Mutating a minibinder against a bacterial aminotransferase

An arginine projects from a strand of the target, a bacterial aminotransferase, placing a positive charge among aromatic and aliphatic side chains. A 91-residue minibinder is modelled against this site. Every binding verdict here comes from a prediction, and the structures too are computed, not measured.

Target: MNTPAQLALADMLRAEPEHYLALPDFYRQKRDILVNALNESRLEILPCEGTYFLLVDYSEVSTLDDVEFCQWLTQEHGVAAIPLSVFCADPFPHKLIRLCFAKKESTLLAAAERLRQL

Starting binder: SSEEVFKKAYELAQATVEYLQKNNVYFGGGSVQNYNADEIAKEDPSFRKVYEELKKEGVEVLSVQRTKQGVILEYVDKDGDIDEIFVAFKQ

Predicted structure:
Amino acid sequence: MNTPAQLALADMLRAEPEHYLALPDFYRQKRDILVNALNESRLEILPCEGTYFLLVDYSEVSTLDDVEFCQWLTQEHGVAAIPLSVFCADPFPHKLIRLCFAKKESTLLAAAERLRQL
Amino acid sequence: SSEEVFKKAYELAQATVEYLQKNNVYFGGGSVQNYNADEIAKEDPSFRKVYEELKKEGVEVLSVQRTKQGVILEYVDKDGDIDEIFVAFKQ
């Protein structure tokens, strides 16, 4: 169990945006796999490093709000994503979701293939 | 502007870190049981359906977070991958 190290990592990500670039090498490799596979998609990848997820804009794919889009994405394409509006108290008029990349490479490539079809 | 988009993305990444910290989610670490999932499943049929399917698949639940619009569930699947899913409330 690495609880103190995990808490230190969480504090670093919270306090210093530049420290997103200090992701451990193996998470950076997983992030790069997903990013490279999505470059051919209609999803716009936002610049967010140092976390365990990608932020993407899906406005070229759908006009649904993010909660409905995530439900549709899971139901129709088998890809799980989190709508960002759930983290905001105010109305969130953006088409943004997050995708987790803490997965093995084969899972990332399969998800990316489904996302490229959108 | 690209700076405004980056600032918003950074703020949302901070919300993700706060979620992980509040729920003691540990990559590659131990398991965390979240007993609130059973309570939410009793109250919300949509979450119950998803939660029961995941339990059949043998996943290990890492955290459950209730929001106004639904439930965020994080789990380790049978292959050892970490995934997260949002289950909207039925309304």
């Amino acid at each position: 169990m690495n609880t103190p190290a995990q808490l230190a990592l969480a504090d670093m990500l919270r306090a210093e945006p530049e420290h997103y670039l200090a992701l451990p090498d193996f998470y950076r490799q997983k992030r790069d796999i997903l990013v490279n596979a999505l470059n051919e998609s209609r999803l716009e990848i936002l610049p967010c490093e140092g976390t365990y997820f990608l932020l993407v804009d899906y406005s070229e794919v759908s006009t649904l709000d993010d909660v409905e889009f995530c439900q549709w994405l899971t139901q129709e394409h088998g890809v799980a994503a989190i709508p960002l509006s759930v983290f905001c108290a105010d109305p969130f008029p953006h088409k943004l979701i997050r995708l987790c990349f803490a997965k093995k490479e084969s899972t990332l490539l399969a998800a990316a293939e489904r996302l490229r079809q959108l | 502007s690209s700076e405004e988009v980056f600032k918003k993305a950074y703020e949302l990444a901070q919300a993700t870190v706060e979620y992980l910290q509040k729920n003691n989610v540990y990559f590659g670490g131990g398991s965390v049981q979240n007993y609130n999932a059973d309570e939410i499943a009793k109250e919300d049929p949509s979450f119950r359906k998803v939660y029961e399917e995941l339990k059949k698949e043998g996943v290990e639940v890492l955290s459950v977070q209730r929001t106004k619009q639904g439930v965020i569930l994080e789990y380790v699947d049978k292959d050892g991958d970490i995934d997260e899913i949002f289950v909207a409330f039925k309304q």

Each mutant is made from the baseline, the best design so far, and compared with it. Residues belong to the binder unless called the target's.

Is predicted binding impaired by G30->E, V76->E and D83->E?

Result: Not at all; it is predicted to be enhanced. On strand 3, D83 rests against target K103 and forms a salt bridge with it; the longer E83 keeps only the bridge. Loop position 30 and strand 2 position 76 make no lasting contact before or after. The binder docks differently, but these contacts do not explain the gain. This mutant becomes the baseline.

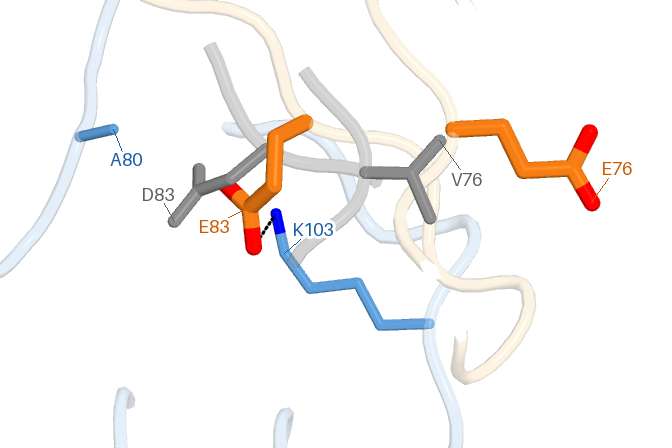
D83->E and V76->E with target A80 and K103, showing old side chains in gray, new ones in orange and target residues in blue. In every panel, a dashed line is a polar contact in that particular model; the text goes by what most predictions agree on, which may be fewer bonds.

Is Y26->F with I72->Y a gain, a loss or neutral for modelled binding?

Result: A large predicted loss. On strand 2, I72 nestles against target I82 and F87, while loop residue Y26 only grazes the target's F87 to D90 stretch. The mutant cannot be placed reliably. Tyrosine may be too bulky and polar for the greasy spot at 72, though the hydroxyl removed at 26 could also matter. The baseline stays.

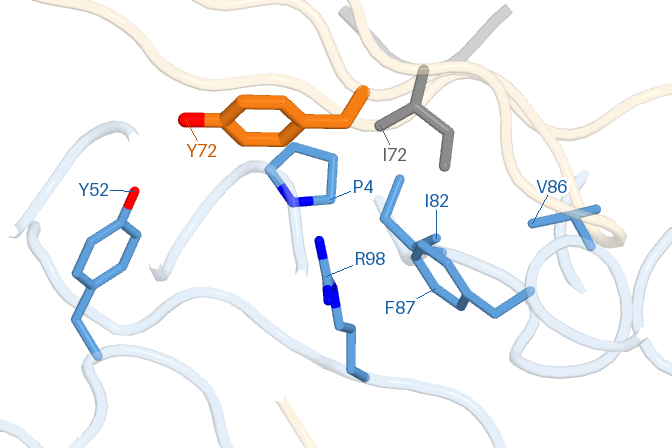
I72->Y laid onto the baseline pose, with target residues including I82, V86 and F87.

Will the target be bound less tightly after Q69->L and D81->S?

Result: Yes, less tightly, by prediction. Loop residue Q69 lies against target V86. On strand 3, D81 pairs with the charge of target K104 and hydrogen bonds to that lysine's backbone and to target T107. Short, neutral serine probably cannot sustain this network, but no dependable pose emerges and either mutation could be responsible. Neither is kept.

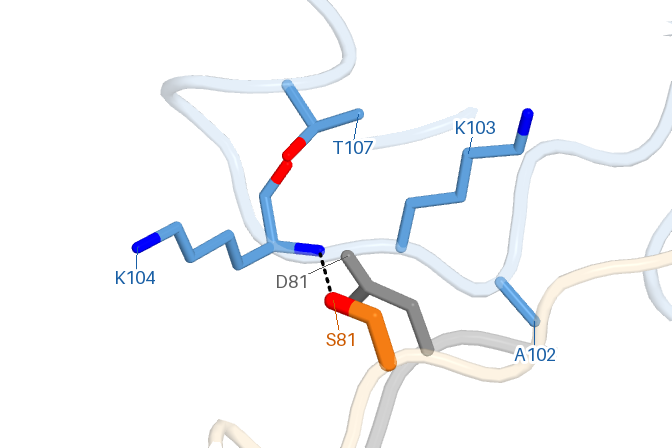
D81->S with target A102, K103, K104 and T107.

After Y19->K and E83->D, does the binder hold the target more or less avidly?

Result: Apparently neither; predicted binding looks about the same. Position 19, on helix 1, has no regular partner either way. D83 keeps the salt bridge to target K103 and packs against it again, while the shifted pose costs I82 a backbone hydrogen bond to that lysine. Either acid seems to serve at 83. The baseline stands.

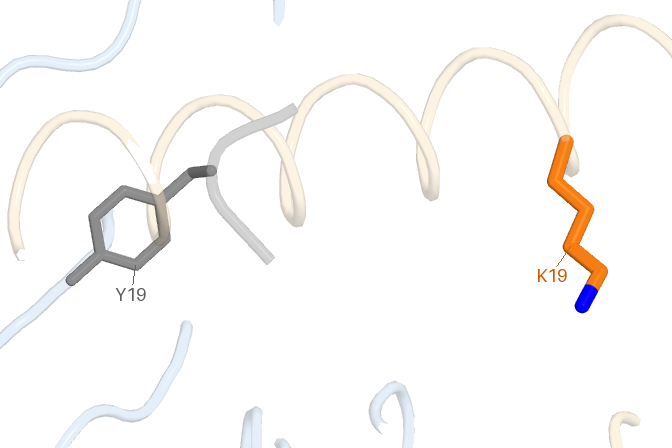
Y19->K, with the old binder laid onto the new pose and no target residue near enough to draw.

Does computed binding drop with F6->Q, Y26->N and E84->V?

Result: Yes, it is predicted to drop. F6, on helix 1, has no stable contact in this baseline, and Y26 only glancing ones. E84, on strand 3, touches target I82 and bridges to the site's arginine, target R98. Valine cannot pair with that charge, a plausible cause, although the mutations arrive together and the mutant's placement is uncertain. All are discarded.

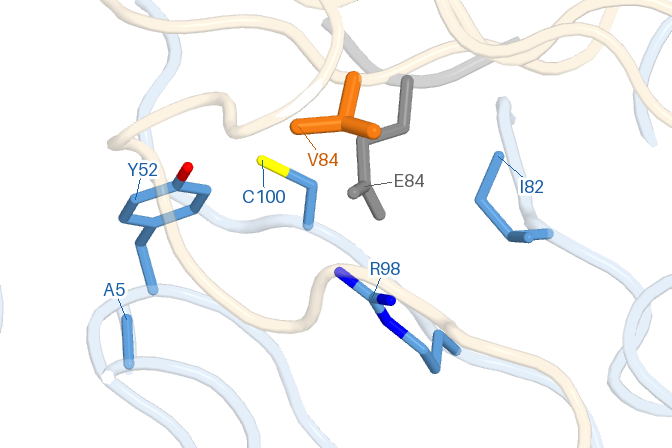
E84->V with target residues including Y52, I82 and R98.

Should we expect L12->V and F86->Y to boost binding?

Result: No, expect a decline. L12, on helix 1, makes no consistent contact, whereas F86, on strand 3, sits against target V67, P83 and V86. That nonpolar patch may offer a hydroxyl nothing in return for the water it sheds. Without a trustworthy mutant pose, this remains an inference. The baseline is unchanged.

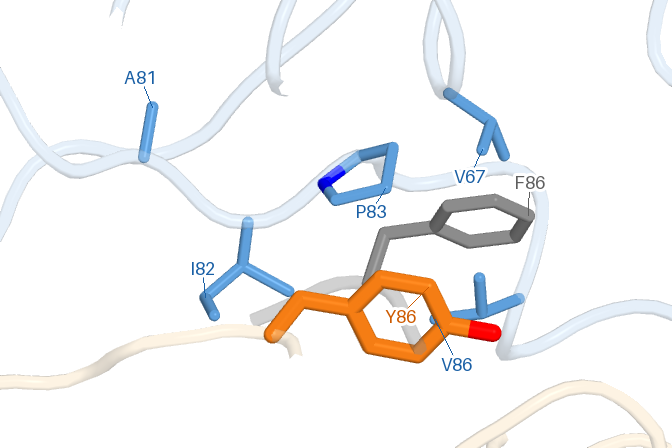
F86->Y with target residues including V67, P83 and V86.

Is predicted binding impaired by Y19->L and G28->R?

Result: No, it is roughly preserved in the model. As the pose shifts, L19 brushes target F87, where Y19 had no partner. In the loop, G28 skims target M1, and R28 finds nothing lasting. Trading such marginal contacts seems to matter little, and neither mutation is carried forward.

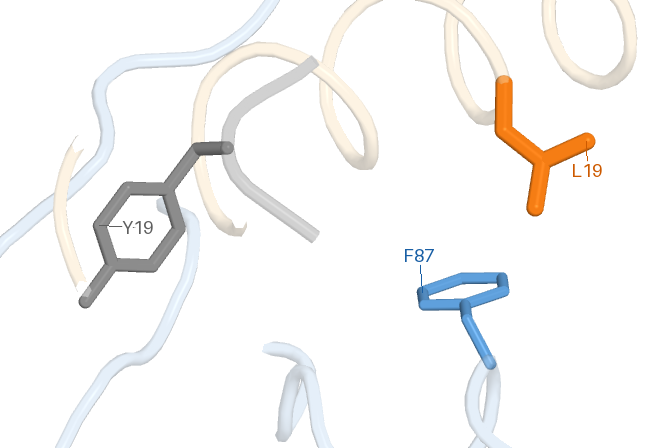
Y19->L with target F87, the old binder laid onto the new pose.

Is F6->Q with E83->N a gain, a loss or neutral for binding?

Result: About neutral, as computed. Position 6 stays disengaged. N83 replaces the salt bridge to target K103 with a hydrogen bond, and a shift brings F27 against target R98. The charge at 83 thus looks dispensable here, unless the new packing compensates. The baseline stays.

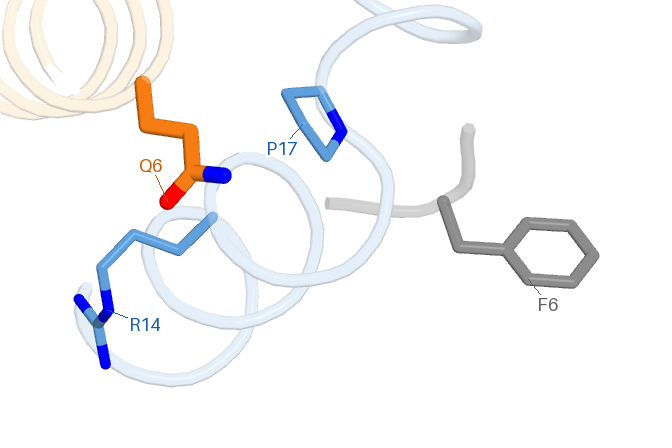
F6->Q with target R14 and P17, the old binder laid onto the new pose.

Will the target be bound less tightly after E83->A and F86->L?

Result: Yes, the prediction is for looser binding. Alanine offers target K103 neither charge nor a side-chain hydrogen bond, and leucine may cover target V67, P83 and V86 less fully than the phenyl ring. No convincing pose is found, and the two effects cannot be separated. Both mutations are dropped.

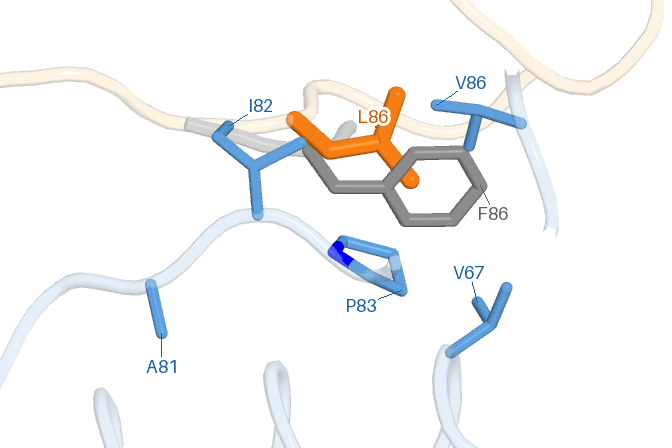
F86->L with target residues including V67, P83 and V86.

After V17->K and G28->N, does the binder hold the target more or less avidly?

Result: More avidly, the model suggests. Where G28 only skims target M1, N28 forms a backbone-to-backbone hydrogen bond with target F87, bonds to the backbone of target C88, and packs against target C88 and A89. In the shifted pose, N24 and V25 reach target H94, and Y26 pairs backbones with target A89. Position 17, on helix 1, remains without a steady partner, so the newly engaged loop is the likelier explanation. Both mutations enter the baseline.

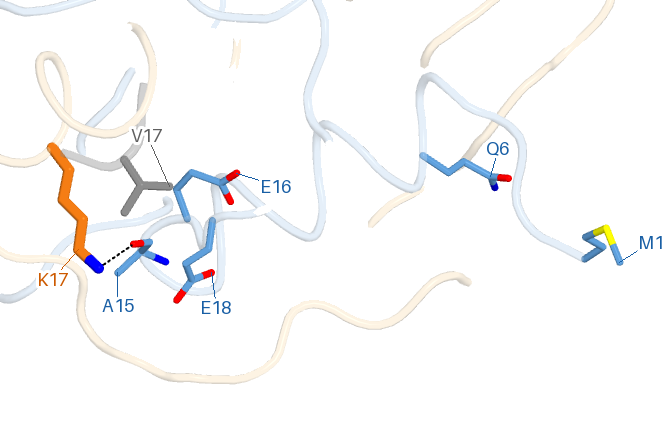
V17->K with target residues including A15, E16 and E18.

Does computed binding drop with Y19->K, N24->Q and E83->Q?

Result: Yes, a drop is predicted. Y19 now lies against target L46 and P47, and N24 makes a backbone hydrogen bond to target H94. Both replacements lose these contacts in a different pose, while Q83 trades its salt bridge to target K103 for a hydrogen bond. Lysine at 19, tolerated earlier, may cost more now that there is packing to lose. The baseline stands.

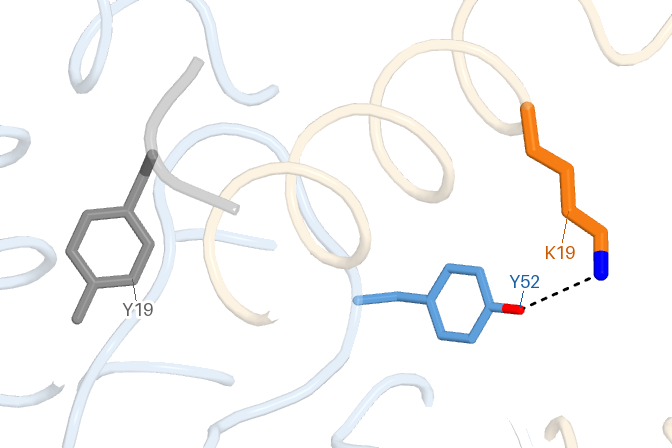
Y19->K with target Y52, the old binder laid onto the new pose.

Should we expect Q65->R and A88->F to boost binding?

Result: No, a decline is expected. On strand 1, Q65 has no regular contact, but R65 brings a positive charge close to target R98 and probably repels it. On strand 3, F88 keeps alanine's contact with target Q71 and adds target V67, yet F86 loses that same valine as the pose shifts. The added ring may simply compete with its neighbour. Neither mutation is kept.

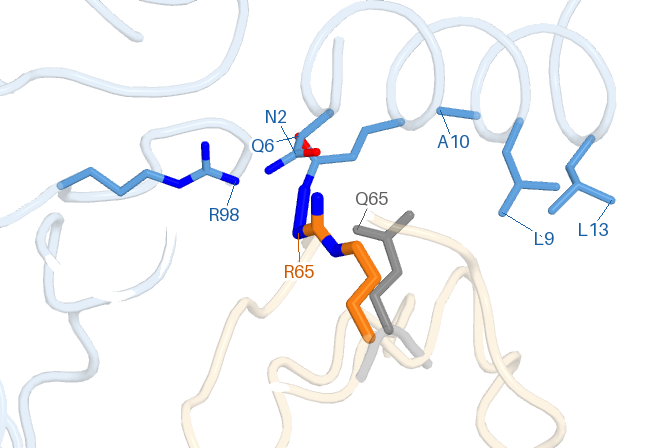
Q65->R with target residues including L9, L13 and R98.

Is predicted binding impaired by T16->F, K17->R and Q65->W?

Result: Yes, the model has it impaired. On helix 1, T16 touches target C48 and hydrogen bonds to the backbone of target E49; F16, lacking a hydroxyl, meets target L9 instead. W65 gains target F87, and position 17 stays free. Although I82 and E84 pick up target C100, L20 leaves target L55, and Y26 and N28 lose their backbone pairings. The large rings may push the binder out of register. The baseline stays.

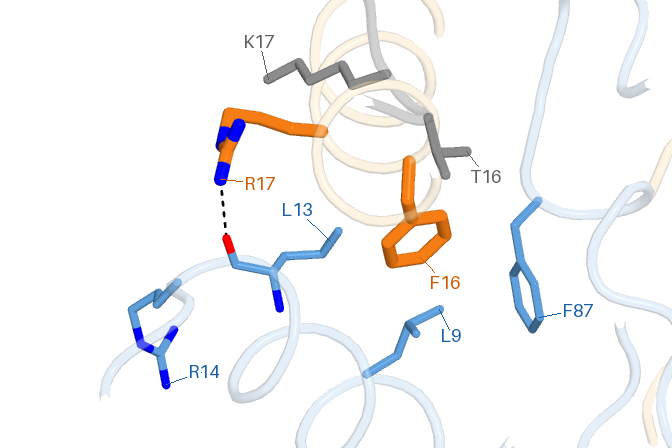
T16->F and K17->R with target L9, L13, R14 and F87, the old binder laid onto the new pose.

Is Y19->F with D44->S a gain, a loss or neutral for modelled binding?

Result: A large predicted gain. Without its hydroxyl, the ring at 19 moves from target L46 and P47 to target H94 and L96. Helix 1 resettles: L12 meets target P47, T16 bonds to that proline's backbone, and N23 bonds to target H94, which N24 and V25 release. Loop position 44 shows no stable contact either way, so a better-seated nonpolar ring is the likely, though unisolated, cause. Both mutations join the baseline.

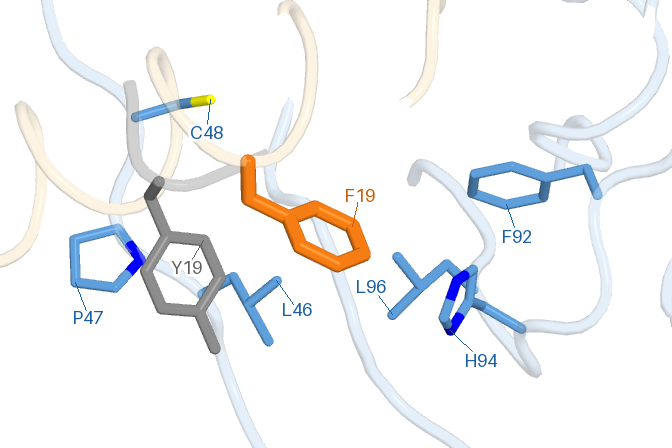
Y19->F with target residues including L46, P47, H94 and L96.

Will the target be bound less tightly after Y26->E and S31->L?

Result: Yes, far less tightly, by prediction. Y26 pairs backbones with target F87 in this baseline, whereas E26 sits near the like charge of target D90. In the same loop, L31 still touches target F87 but lacks serine's hydrogen bond to the backbone of target A89. Helix 1 also slips, losing contacts with target P47 and H94. Either mutation could unsettle the loop, and neither is kept.

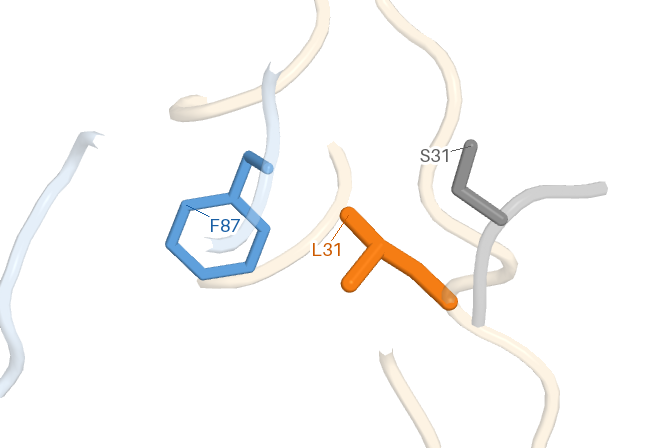
S31->L with target F87, the old binder laid onto the new pose.

After Y26->E, D38->E and E43->Y, does the binder hold the target more or less avidly?

Result: Far less avidly, the model suggests. Positions 38 and 43, on helix 2, have no lasting contacts before or after. E26 keeps the backbone bond to target F87, but S31 loses target F87 and A89, and T16 loses its bond to target P47. Glutamate at 26 is shared by two large losses, making it the main suspect, perhaps through disturbance of the loop. The baseline stands.

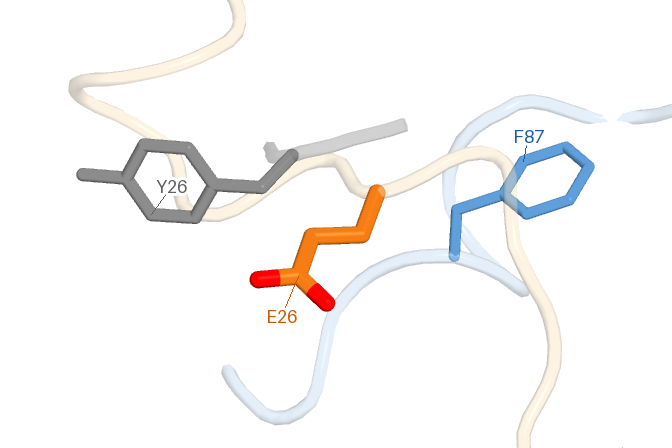
Y26->E with target F87.

The best design overall carries V17->K, Y19->F, G28->N, G30->E, D44->S, V76->E and D83->E. It is predicted to bind far better than the start, with a confidently modelled interface.

Final binder: SSEEVFKKAYELAQATKEFLQKNNVYFNGESVQNYNADEIAKESPSFRKVYEELKKEGVEVLSVQRTKQGVILEYEDKDGDIEEIFVAFKQ

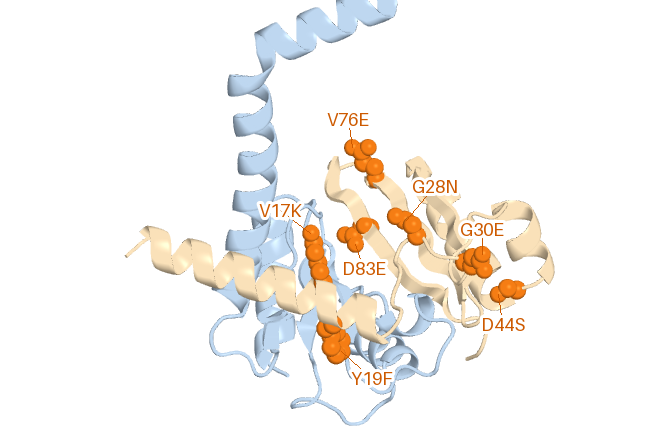
The final complex, with the target pale blue, the binder pale orange and side chains that differ from the start as orange spheres.

The predictions favor acids facing the target's positive charges: E74 and E84 at target R98, and D79 and D81 at target K104. Position 83, facing target K103, appears to accept either acid or asparagine. They also favor nonpolar side chains on nonpolar patches: I72 on target I82 and F87, F86 on target V67, P83 and V86, and F27 among target F53, L55, L84 and F87. On helix 1 and the following loop, the preferred combination is phenylalanine at 19, tyrosine at 26, asparagine at 28, and small hydroxyl-bearing residues at 16 and 31 that bond to the target's backbone.

The predictions disfavor glutamate at 26, arginine at 65, tyrosine at 72 or 86, leucine at 86, large rings at 16, 65 or 88, and removal of the acids at 81 and 84. Each of these comes bundled with other mutations, so each warning is an inference.